# Mutating a minibinder against a terminase small subunit

The target is the terminase small subunit from an unclassified Mesorhizobium.

Target sequence: MTEIATPLADPVLPPVLAELLPINGILSALNPRQRIFIASYYSNGRNAAQAARDAGYASDGGSLAKNSGYALLHRRPKITAAVQRIDRILAHRFQNAFARSMDGDPHGSAVMSEVYPLLPKDMRP

Starting binder: MDIKEVFKDLTPQESKFATNYFKEYLKKRYPGKEVSQLTPEEQEELLKKLNKMVRLILELEKLAENQ

A model of the two together, with the target as the first chain:
Amino acid sequence: MTEIATPLADPVLPPVLAELLPINGILSALNPRQRIFIASYYSNGRNAAQAARDAGYASDGGSLAKNSGYALLHRRPKITAAVQRIDRILAHRFQNAFARSMDGDPHGSAVMSEVYPLLPKDMRP
Amino acid sequence: MDIKEVFKDLTPQESKFATNYFKEYLKKRYPGKEVSQLTPEEQEELLKKLNKMVRLILELEKLAENQ
Repeated sequence: MTEIATPLADPVLPPVLAELLPINGILSALNPRQRIFIASYYSNGRNAAQAARDAGYASDGGSLAKNSGYALLHRRPKITAAVQRIDRILAHRFQNAFARSMDGDPHGSAVMSEVYPLLPKDMRP
Repeated sequence: MDIKEVFKDLTPQESKFATNYFKEYLKKRYPGKEVSQLTPEEQEELLKKLNKMVRLILELEKLAENQ
């Protein structure tokens, strides 16, 4: 189970996330299947079960509990670390956009709208 | 200035976000100062800013309800 599934049309992150400089460093620590999981997770509304399926975890010998979306998010160290780092980056991006919106900048309002649905619930205002 | 009154309609999670914004705004706008060290005019402007912040947070809350 060392080969990635045929990818989505590239492991495509939402544009608001893909343009952030630290993302390349975070993804470089991951194997290809893990990168597909991450890209799917942030593109599909944080649906970990579907991201696991998209990355091929569900097809590698049945439905092992350790390959569930929940287990990947919480107990697979490299995936857990990547999600935690990405979520912190998103939170900072949102805070910056919020501040710009407070100054009347419509770009800030647009960025807020793009980032808000990517945030975990406990980081949304 | 009564921060409790300004934040009264916010949830605990919203208040945490608001506190973080307020702290960073003070640090940037009035470096090295506490609220008690601001002039009355500066405190009034800060209060207006905080009330605007609360309004924006409540608007985001409404946006989330309609998704």

All structures and binding effects described here come from computation rather than measurement.

## Trial 1: Met53Arg

The starting binder is the first reference. Its Met53, in helix 3, rests against the target's Phe98 and Met102. Mutation to arginine is computed to be strongly unfavorable. No reliable binding pose emerges, probably because a charge is costly to bury against these nonpolar side chains. Met53 stays.

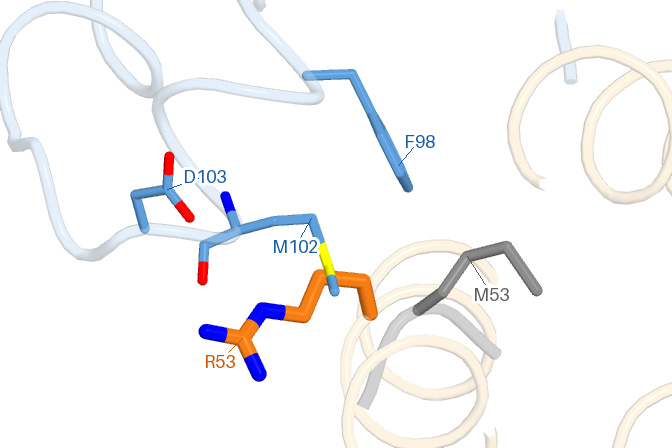
Met53Arg overlaid on the reference pose, with the old side chain gray, the new one orange, and target Phe98, Met102 and Asp103 blue. Dashes in these pictures mark polar contacts in a single prediction; the description keeps to bonds found in a majority of the models.

## Trial 2: Glu14Leu

Leucine replaces Glu14, a helix 2 residue that touches target Pro125. The modelled interaction gets weaker, and the mutation is dropped. The binder's placement becomes uncertain. Although proline offers a nonpolar ring, this one ends the target chain, where a polar neighbor may be more suitable.

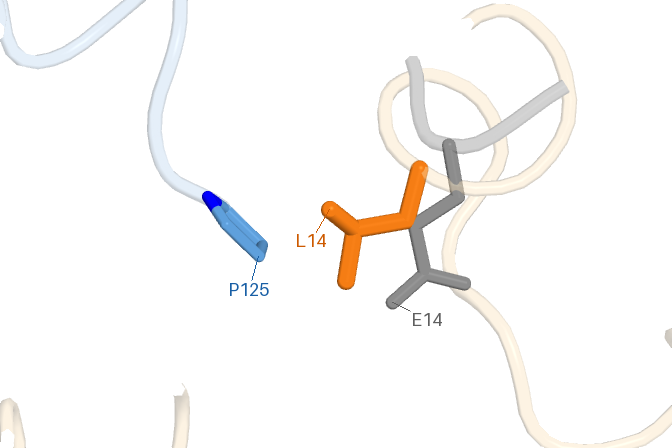
Glu14Leu beside target Pro125.

## Trial 3: Lys49Glu

Lys49 in helix 3 lies against target Met102 and forms a salt bridge with target Asp103. With glutamate here, the modelled interface deteriorates sharply, so lysine stays. No dependable pose is found, plausibly because reversing the charge turns attraction to Asp103 into repulsion.

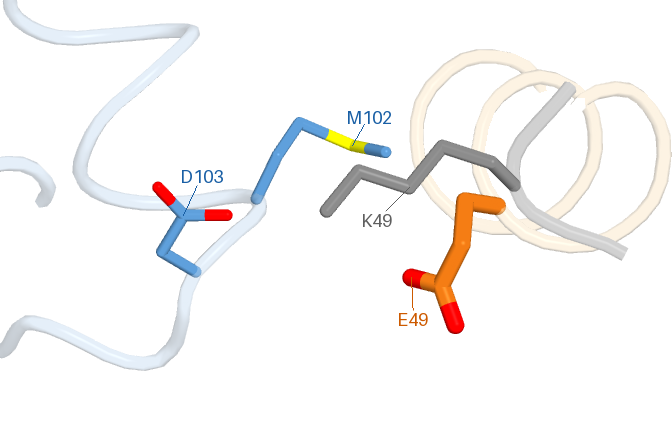
Lys49Glu overlaid on the reference pose, near target Met102 and Asp103.

## Trial 4: Glu14Ile

Glu14, the neighbor of target Pro125, now becomes isoleucine. The modelled interaction gets much weaker, and the reference stands. As with leucine, the pose is uncertain. Lost polarity may explain both results, with isoleucine's branching near the backbone adding a penalty in a helix.

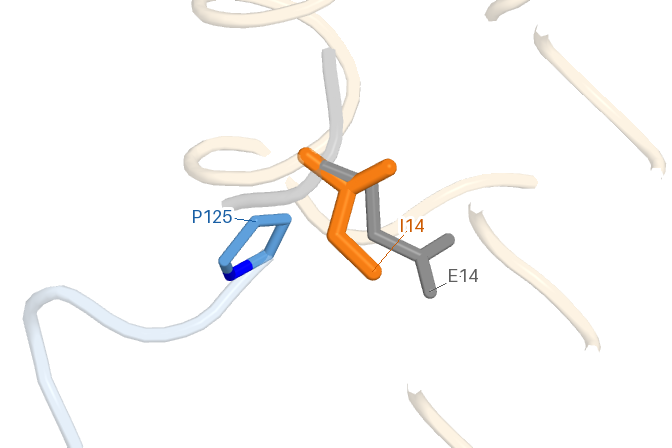
Glu14Ile beside target Pro125.

## Trial 5: Ile57Ser

Ile57 in helix 3 packs against target Phe98. Serine is computed to be highly unfavorable and is discarded. The binder has no convincing placement, suggesting that a small hydroxyl group cannot replace the hydrocarbon covering the aromatic ring.

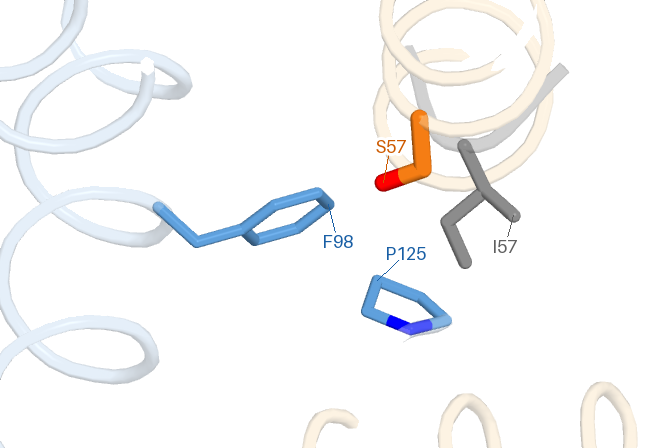
Ile57Ser overlaid on the reference pose, near target Phe98 and Pro125.

## Trial 6: Thr19Ala

Thr19 sits in helix 2 and makes no lasting contact with the target. When it becomes alanine, the modelled interface improves, and this variant becomes the reference. Ala19 is also out of contact, but binder Lys49 gains a hydrogen bond to the backbone of target Met102. The benefit is presumably indirect, perhaps reflecting alanine's greater preference for helices.

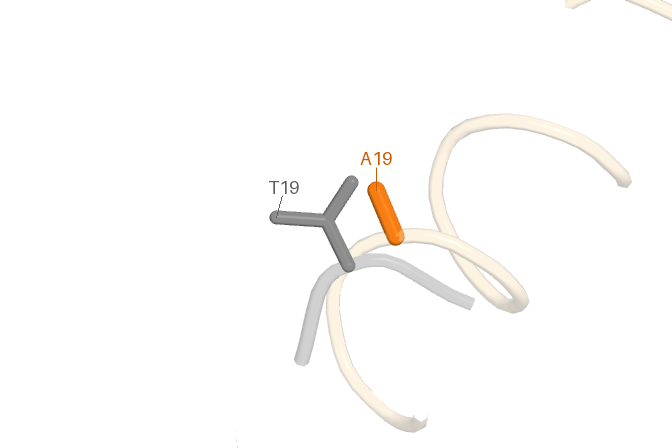
Thr19Ala, with no target residue close enough to draw.

## Trial 7: Tyr21Gln

Tyr21 in helix 2 lies across target Phe98, Ala99 and Met102. Glutamine makes the modelled interaction stronger and joins Ala19 in the reference.

The pose shifts. Gln21 meets target Phe94 and Phe98 and forms a backbone hydrogen bond with target Gln95. Meanwhile, binder Gln13 loses its packing against target Asp122, and binder Leu60 leaves target Phe98. The slimmer side chain may let the binder settle into a better overall position.

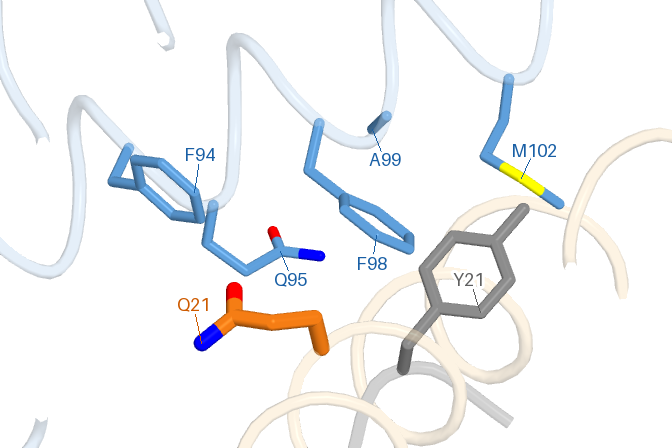
Tyr21Gln among target Phe94, Gln95, Phe98, Ala99 and Met102.

## Trial 8: Gln21Glu

Gln21, which contacts target Phe94, Gln95 and Phe98, changes to glutamate. The modelled interface deteriorates greatly, and glutamine is retained. Glu21 keeps only the Phe98 contact. Since the side chains are nearly identical in shape, the likely cause is a negative charge poorly solvated beside aromatic rings.

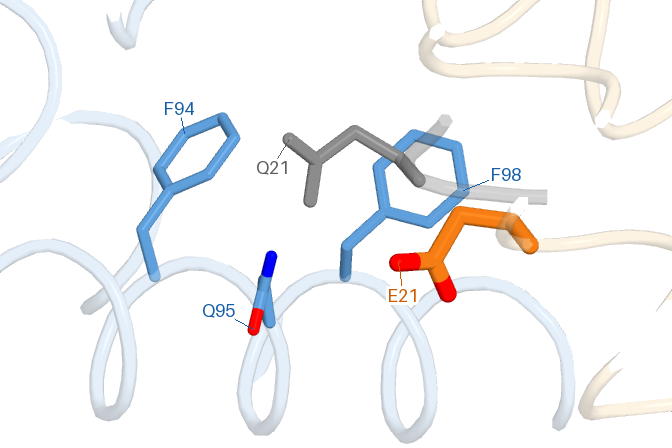
Gln21Glu with target Phe94, Gln95 and Phe98.

## Trial 9: Gln13Pro

In the present reference, Gln13 of helix 2 only grazes target Pro125. Proline is computed to be unfavorable here and is not kept. Pro13 makes no persistent target contact. So little contact is lost that a backbone effect seems likelier, since proline lacks the amide hydrogen used in helical hydrogen bonds.

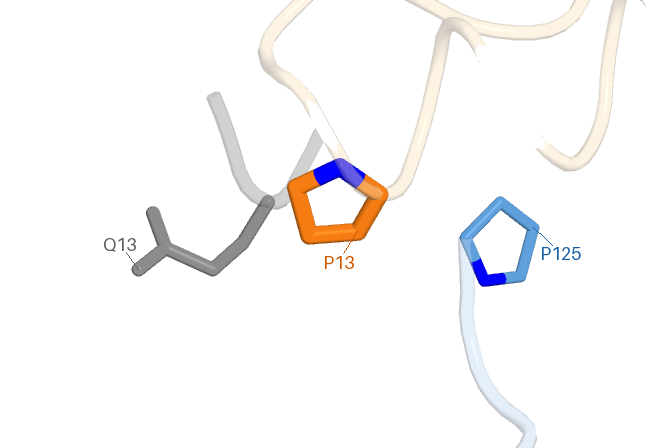
Gln13Pro near target Pro125.

## Trial 10: Glu24Gln/Arg29Gln/Glu61Leu

In helix 2, Glu24 touches target Gln95 and Arg29 brushes target Asp103. In helix 3, Glu61 packs against and hydrogen-bonds to target Tyr116, and forms a salt bridge with target Arg124. With all three mutated, the modelled interaction gets far weaker, leaving the reference unchanged.

None of the new residues holds a target contact. Losing the polar bonds of Glu61 is a plausible cause, but the individual effects cannot be separated.

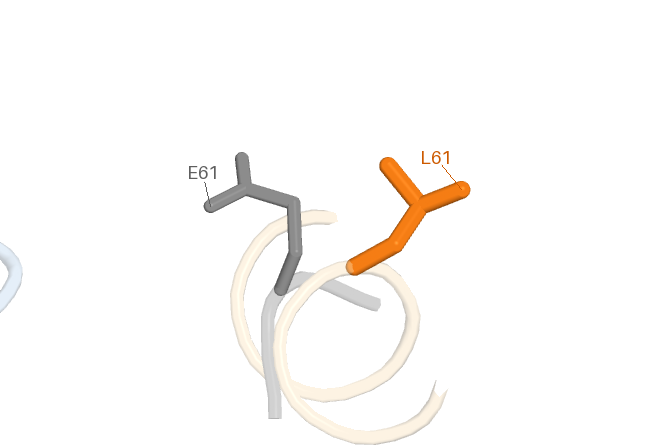
Glu61Leu, with the reference binder overlaid on the new pose and no target residue close enough to draw.

## Trial 11: Phe17Asn

Phe17 in helix 2 contacts target Phe94, Tyr116, Leu119, Met123 and Pro125. Asparagine is computed to be roughly neutral, so Phe17 stays.

Asn17 hydrogen-bonds to the target backbone at Asp122 and Arg124 and lies against Met123, Arg124 and Pro125. Binder Gln21 and Ile57 gain packing against target Gln95 and Pro125, respectively, while binder Lys49 loses its hydrogen bond to target Met102. Polar bonds to the target's tail apparently offset the lost aromatic packing.

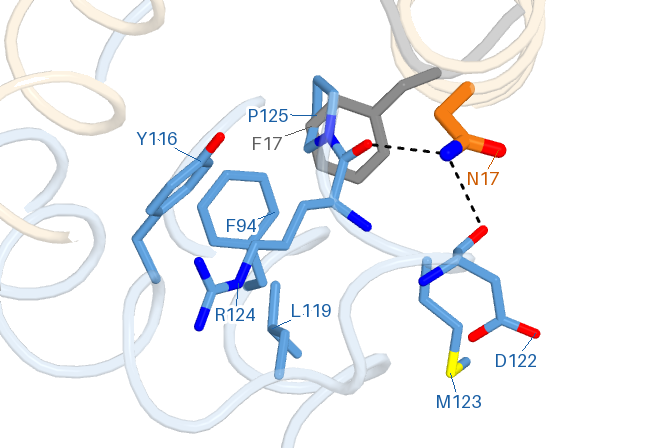
Phe17Asn with target Phe94, Tyr116, Leu119 and Asp122 through Pro125.

## Trial 12: Lys28Arg/Lys49Arg/Met53Ala

Lys28 in helix 2 hydrogen-bonds to target Gln95 and Asn96. Lys49 touches target Met102 and bonds to its backbone, while Met53 contacts target Phe98, Ser101, Met102 and Met112. The triple mutation is computed to be favorable, and all three changes enter the reference.

Arg28 forms a salt bridge with target Asp103, Arg49 preserves the lysine's contacts, and Ala53 touches only target Phe98. Binder Leu50 now reaches target Phe98 and Met102, and binder Phe17 reaches target Gln95. A smaller residue 53 may let its neighbors approach while the salt bridge secures the edge, although no mutation can be credited alone.

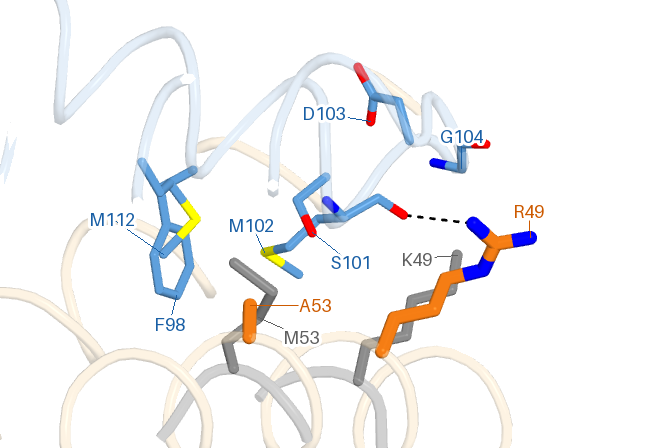
Met53Ala and Lys49Arg with target Phe98, Ser101 through Gly104, and Met112.

## Trial 13: Ala53Met/Leu56Val/Ile57Ala

Along helix 3, Ala53 touches target Phe98, Leu56 meets target Ser109 and Met112, and Ile57 contacts target Phe94, Phe98 and Pro125. The modelled interface deteriorates severely when they change together, and the set is rejected.

Met53 reaches target Phe98 and Ser101, but Val56 and Ala57 only skim the target. Some contacts form elsewhere, yet the salt bridge from Arg28 to target Asp103 disappears, and binder Val54 leaves Phe98. Added bulk at 53 seemingly cannot make up for shorter side chains a helical turn away.

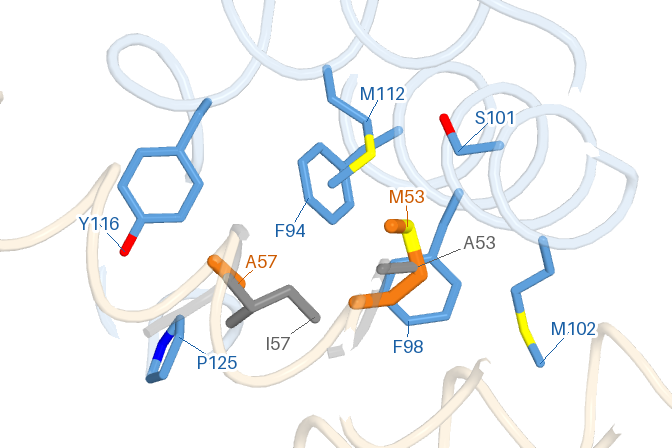
Ile57Ala and Ala53Met with target Phe94, Phe98, Ser101, Met112, Tyr116 and Pro125.

## Trial 14: Leu60Ser

Leu60 in helix 3 rests on target Met112, Ser113 and Tyr116. Serine makes the modelled interaction much weaker, so leucine stays. Ser60 retains only the Tyr116 contact. Binder Tyr25 and Arg49 gain hydrogen bonds to target Asp103, but these apparently do not repay the lost nonpolar packing.

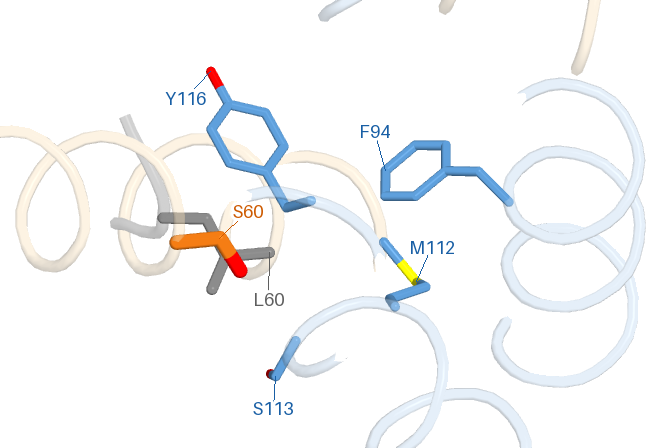
Leu60Ser with target Phe94, Met112, Ser113 and Tyr116.

## Trial 15: Phe17Thr

Phe17 now touches target Phe94, Gln95, Phe98 and Pro125. With threonine, the modelled interaction is essentially unchanged, and the reference stands.

Thr17 still meets Phe98 and Pro125. Binder Gln21 gains a hydrogen bond to target Gln95, binder Ile57 replaces Leu60 against target Met112, and binder Val54 loses its contact with Phe98. Together with the asparagine result, this suggests that position 17 does not need an aromatic ring.

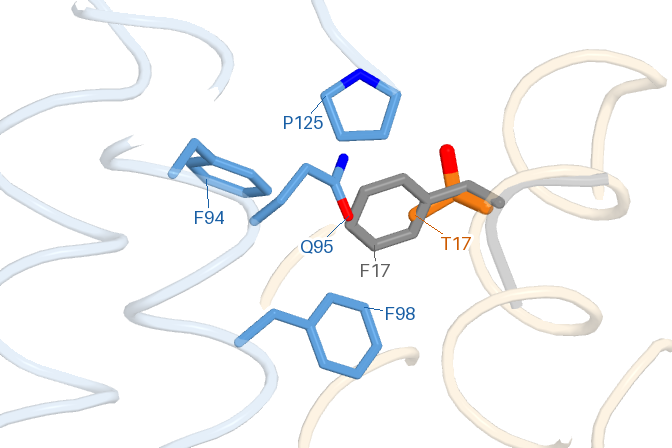
Phe17Thr with target Phe94, Gln95, Phe98 and Pro125.

## Trial 16: Glu14Pro/Arg49His/Ala53Pro

Binder Glu14, Arg49 and Ala53 contact target Pro125, Met102 and Phe98, respectively. Their joint mutation is computed to be very unfavorable and is set aside. No trustworthy pose results. Prolines may distort both contacting helices, and histidine lacks arginine's reach, but each mutation's share is unknown.

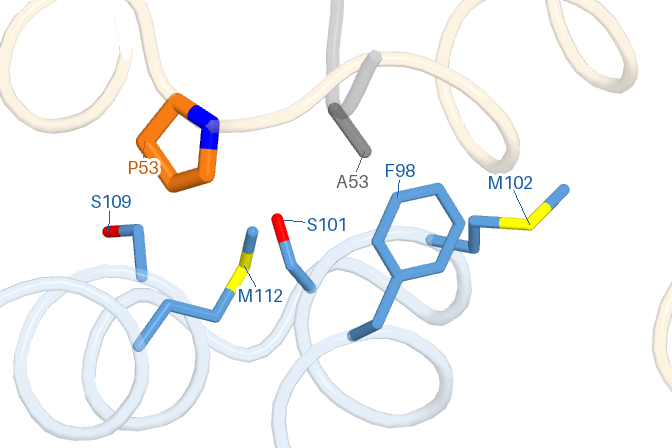
Ala53Pro overlaid on the reference pose, near target Phe98, Ser101, Met102, Ser109 and Met112.

## Trial 17: Leu60Asp

Aspartate takes the place of Leu60 against target Met112, Ser113 and Tyr116. The modelled interface deteriorates steeply, and Leu60 is retained. Asp60 touches Ser113 and Tyr116 and hydrogen-bonds to the serine, but loses Met112. As in the Leu60Ser variant, new polar bonds seem a poor exchange for hydrophobic coverage.

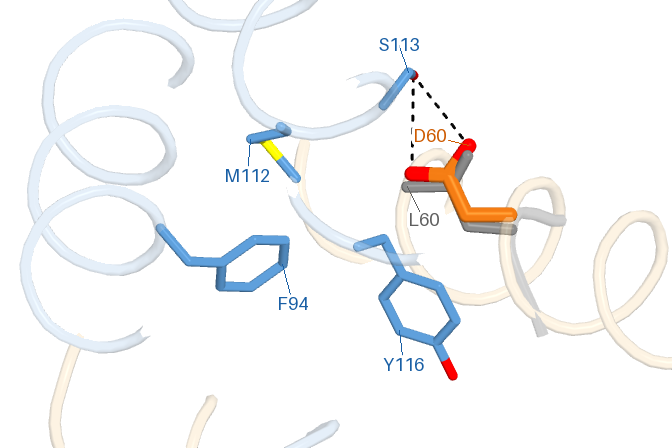
Leu60Asp with target Phe94, Met112, Ser113 and Tyr116.

## Trial 18: Glu14Gln

Glu14, still against target Pro125, becomes glutamine. The computed effect is negligible, so glutamate stays. Gln14 preserves the contact, although binder Gln13 loses its own packing there. Alongside the leucine and isoleucine results in the starting binder, this suggests that polarity matters more than charge at position 14.

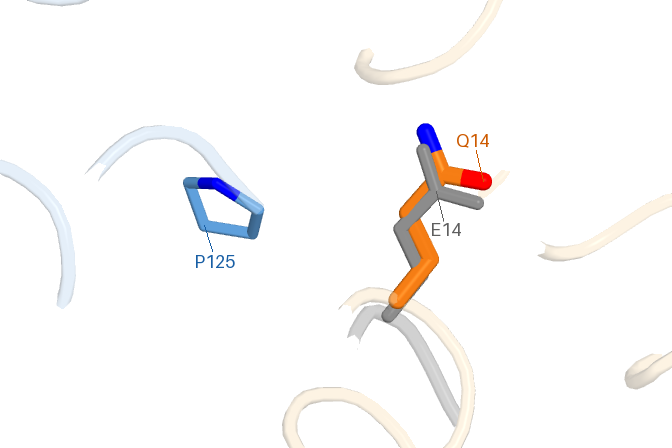
Glu14Gln beside target Pro125.

## Trial 19: Phe17Arg/Arg49Met/Ile57Met

Binder Phe17 and Ile57 share target Phe94, Phe98 and Pro125, while Arg49 bonds to the backbone of target Met102. With the three replaced, the modelled interaction gets far weaker, and the reference is kept. The binder cannot be placed reliably, so no contacts explain the result. A charge near the aromatic patch, a lost hydrogen bond and altered packing could each contribute.

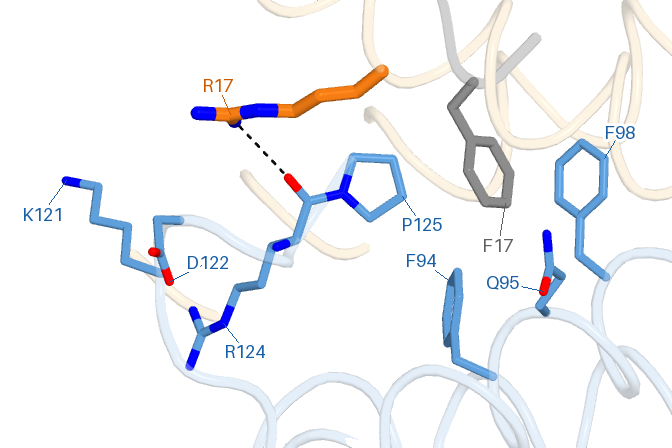
Phe17Arg with target Phe94, Gln95, Phe98, Lys121, Asp122, Arg124 and Pro125.

## The final design: Thr19Ala/Tyr21Gln/Lys28Arg/Lys49Arg/Met53Ala

The best design is the reference established in trial 12. Its modelled interaction is much stronger than the starting binder's, and its interface is predicted with confidence.

Final sequence: MDIKEVFKDLTPQESKFAANQFKEYLKRRYPGKEVSQLTPEEQEELLKRLNKAVRLILELEKLAENQ

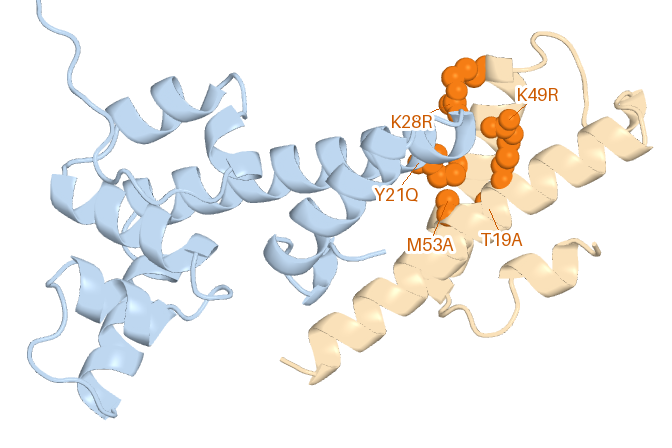
The final complex, with the target pale blue, the binder pale orange, and side chains that differ from the start as orange spheres.

## What this target wants from a binder

The predictions favor a nonpolar face on helix 3. Binder Leu50, Ala53, Val54 and Ile57 gather around target Phe98, while Leu56 and Leu60 cover the region around target Met112. Single mutations most clearly support sizable hydrophobic side chains at 57 and 60. Alanine at 53 is supported only in combination.

Around this core, the models favor neutral glutamine at binder position 21, a polar residue at 14, and positive side chains at 28 and 49, near target Met102 and Asp103. Alanine is preferred to threonine at 19, away from the interface. Position 17 accepts phenylalanine, asparagine or threonine, each of which reaches target Pro125.

The predictions argue against arginine at 53, glutamate at 21 or 49, branched hydrophobic residues at 14, short polar residues at 57 or 60, and proline in the contacting helices.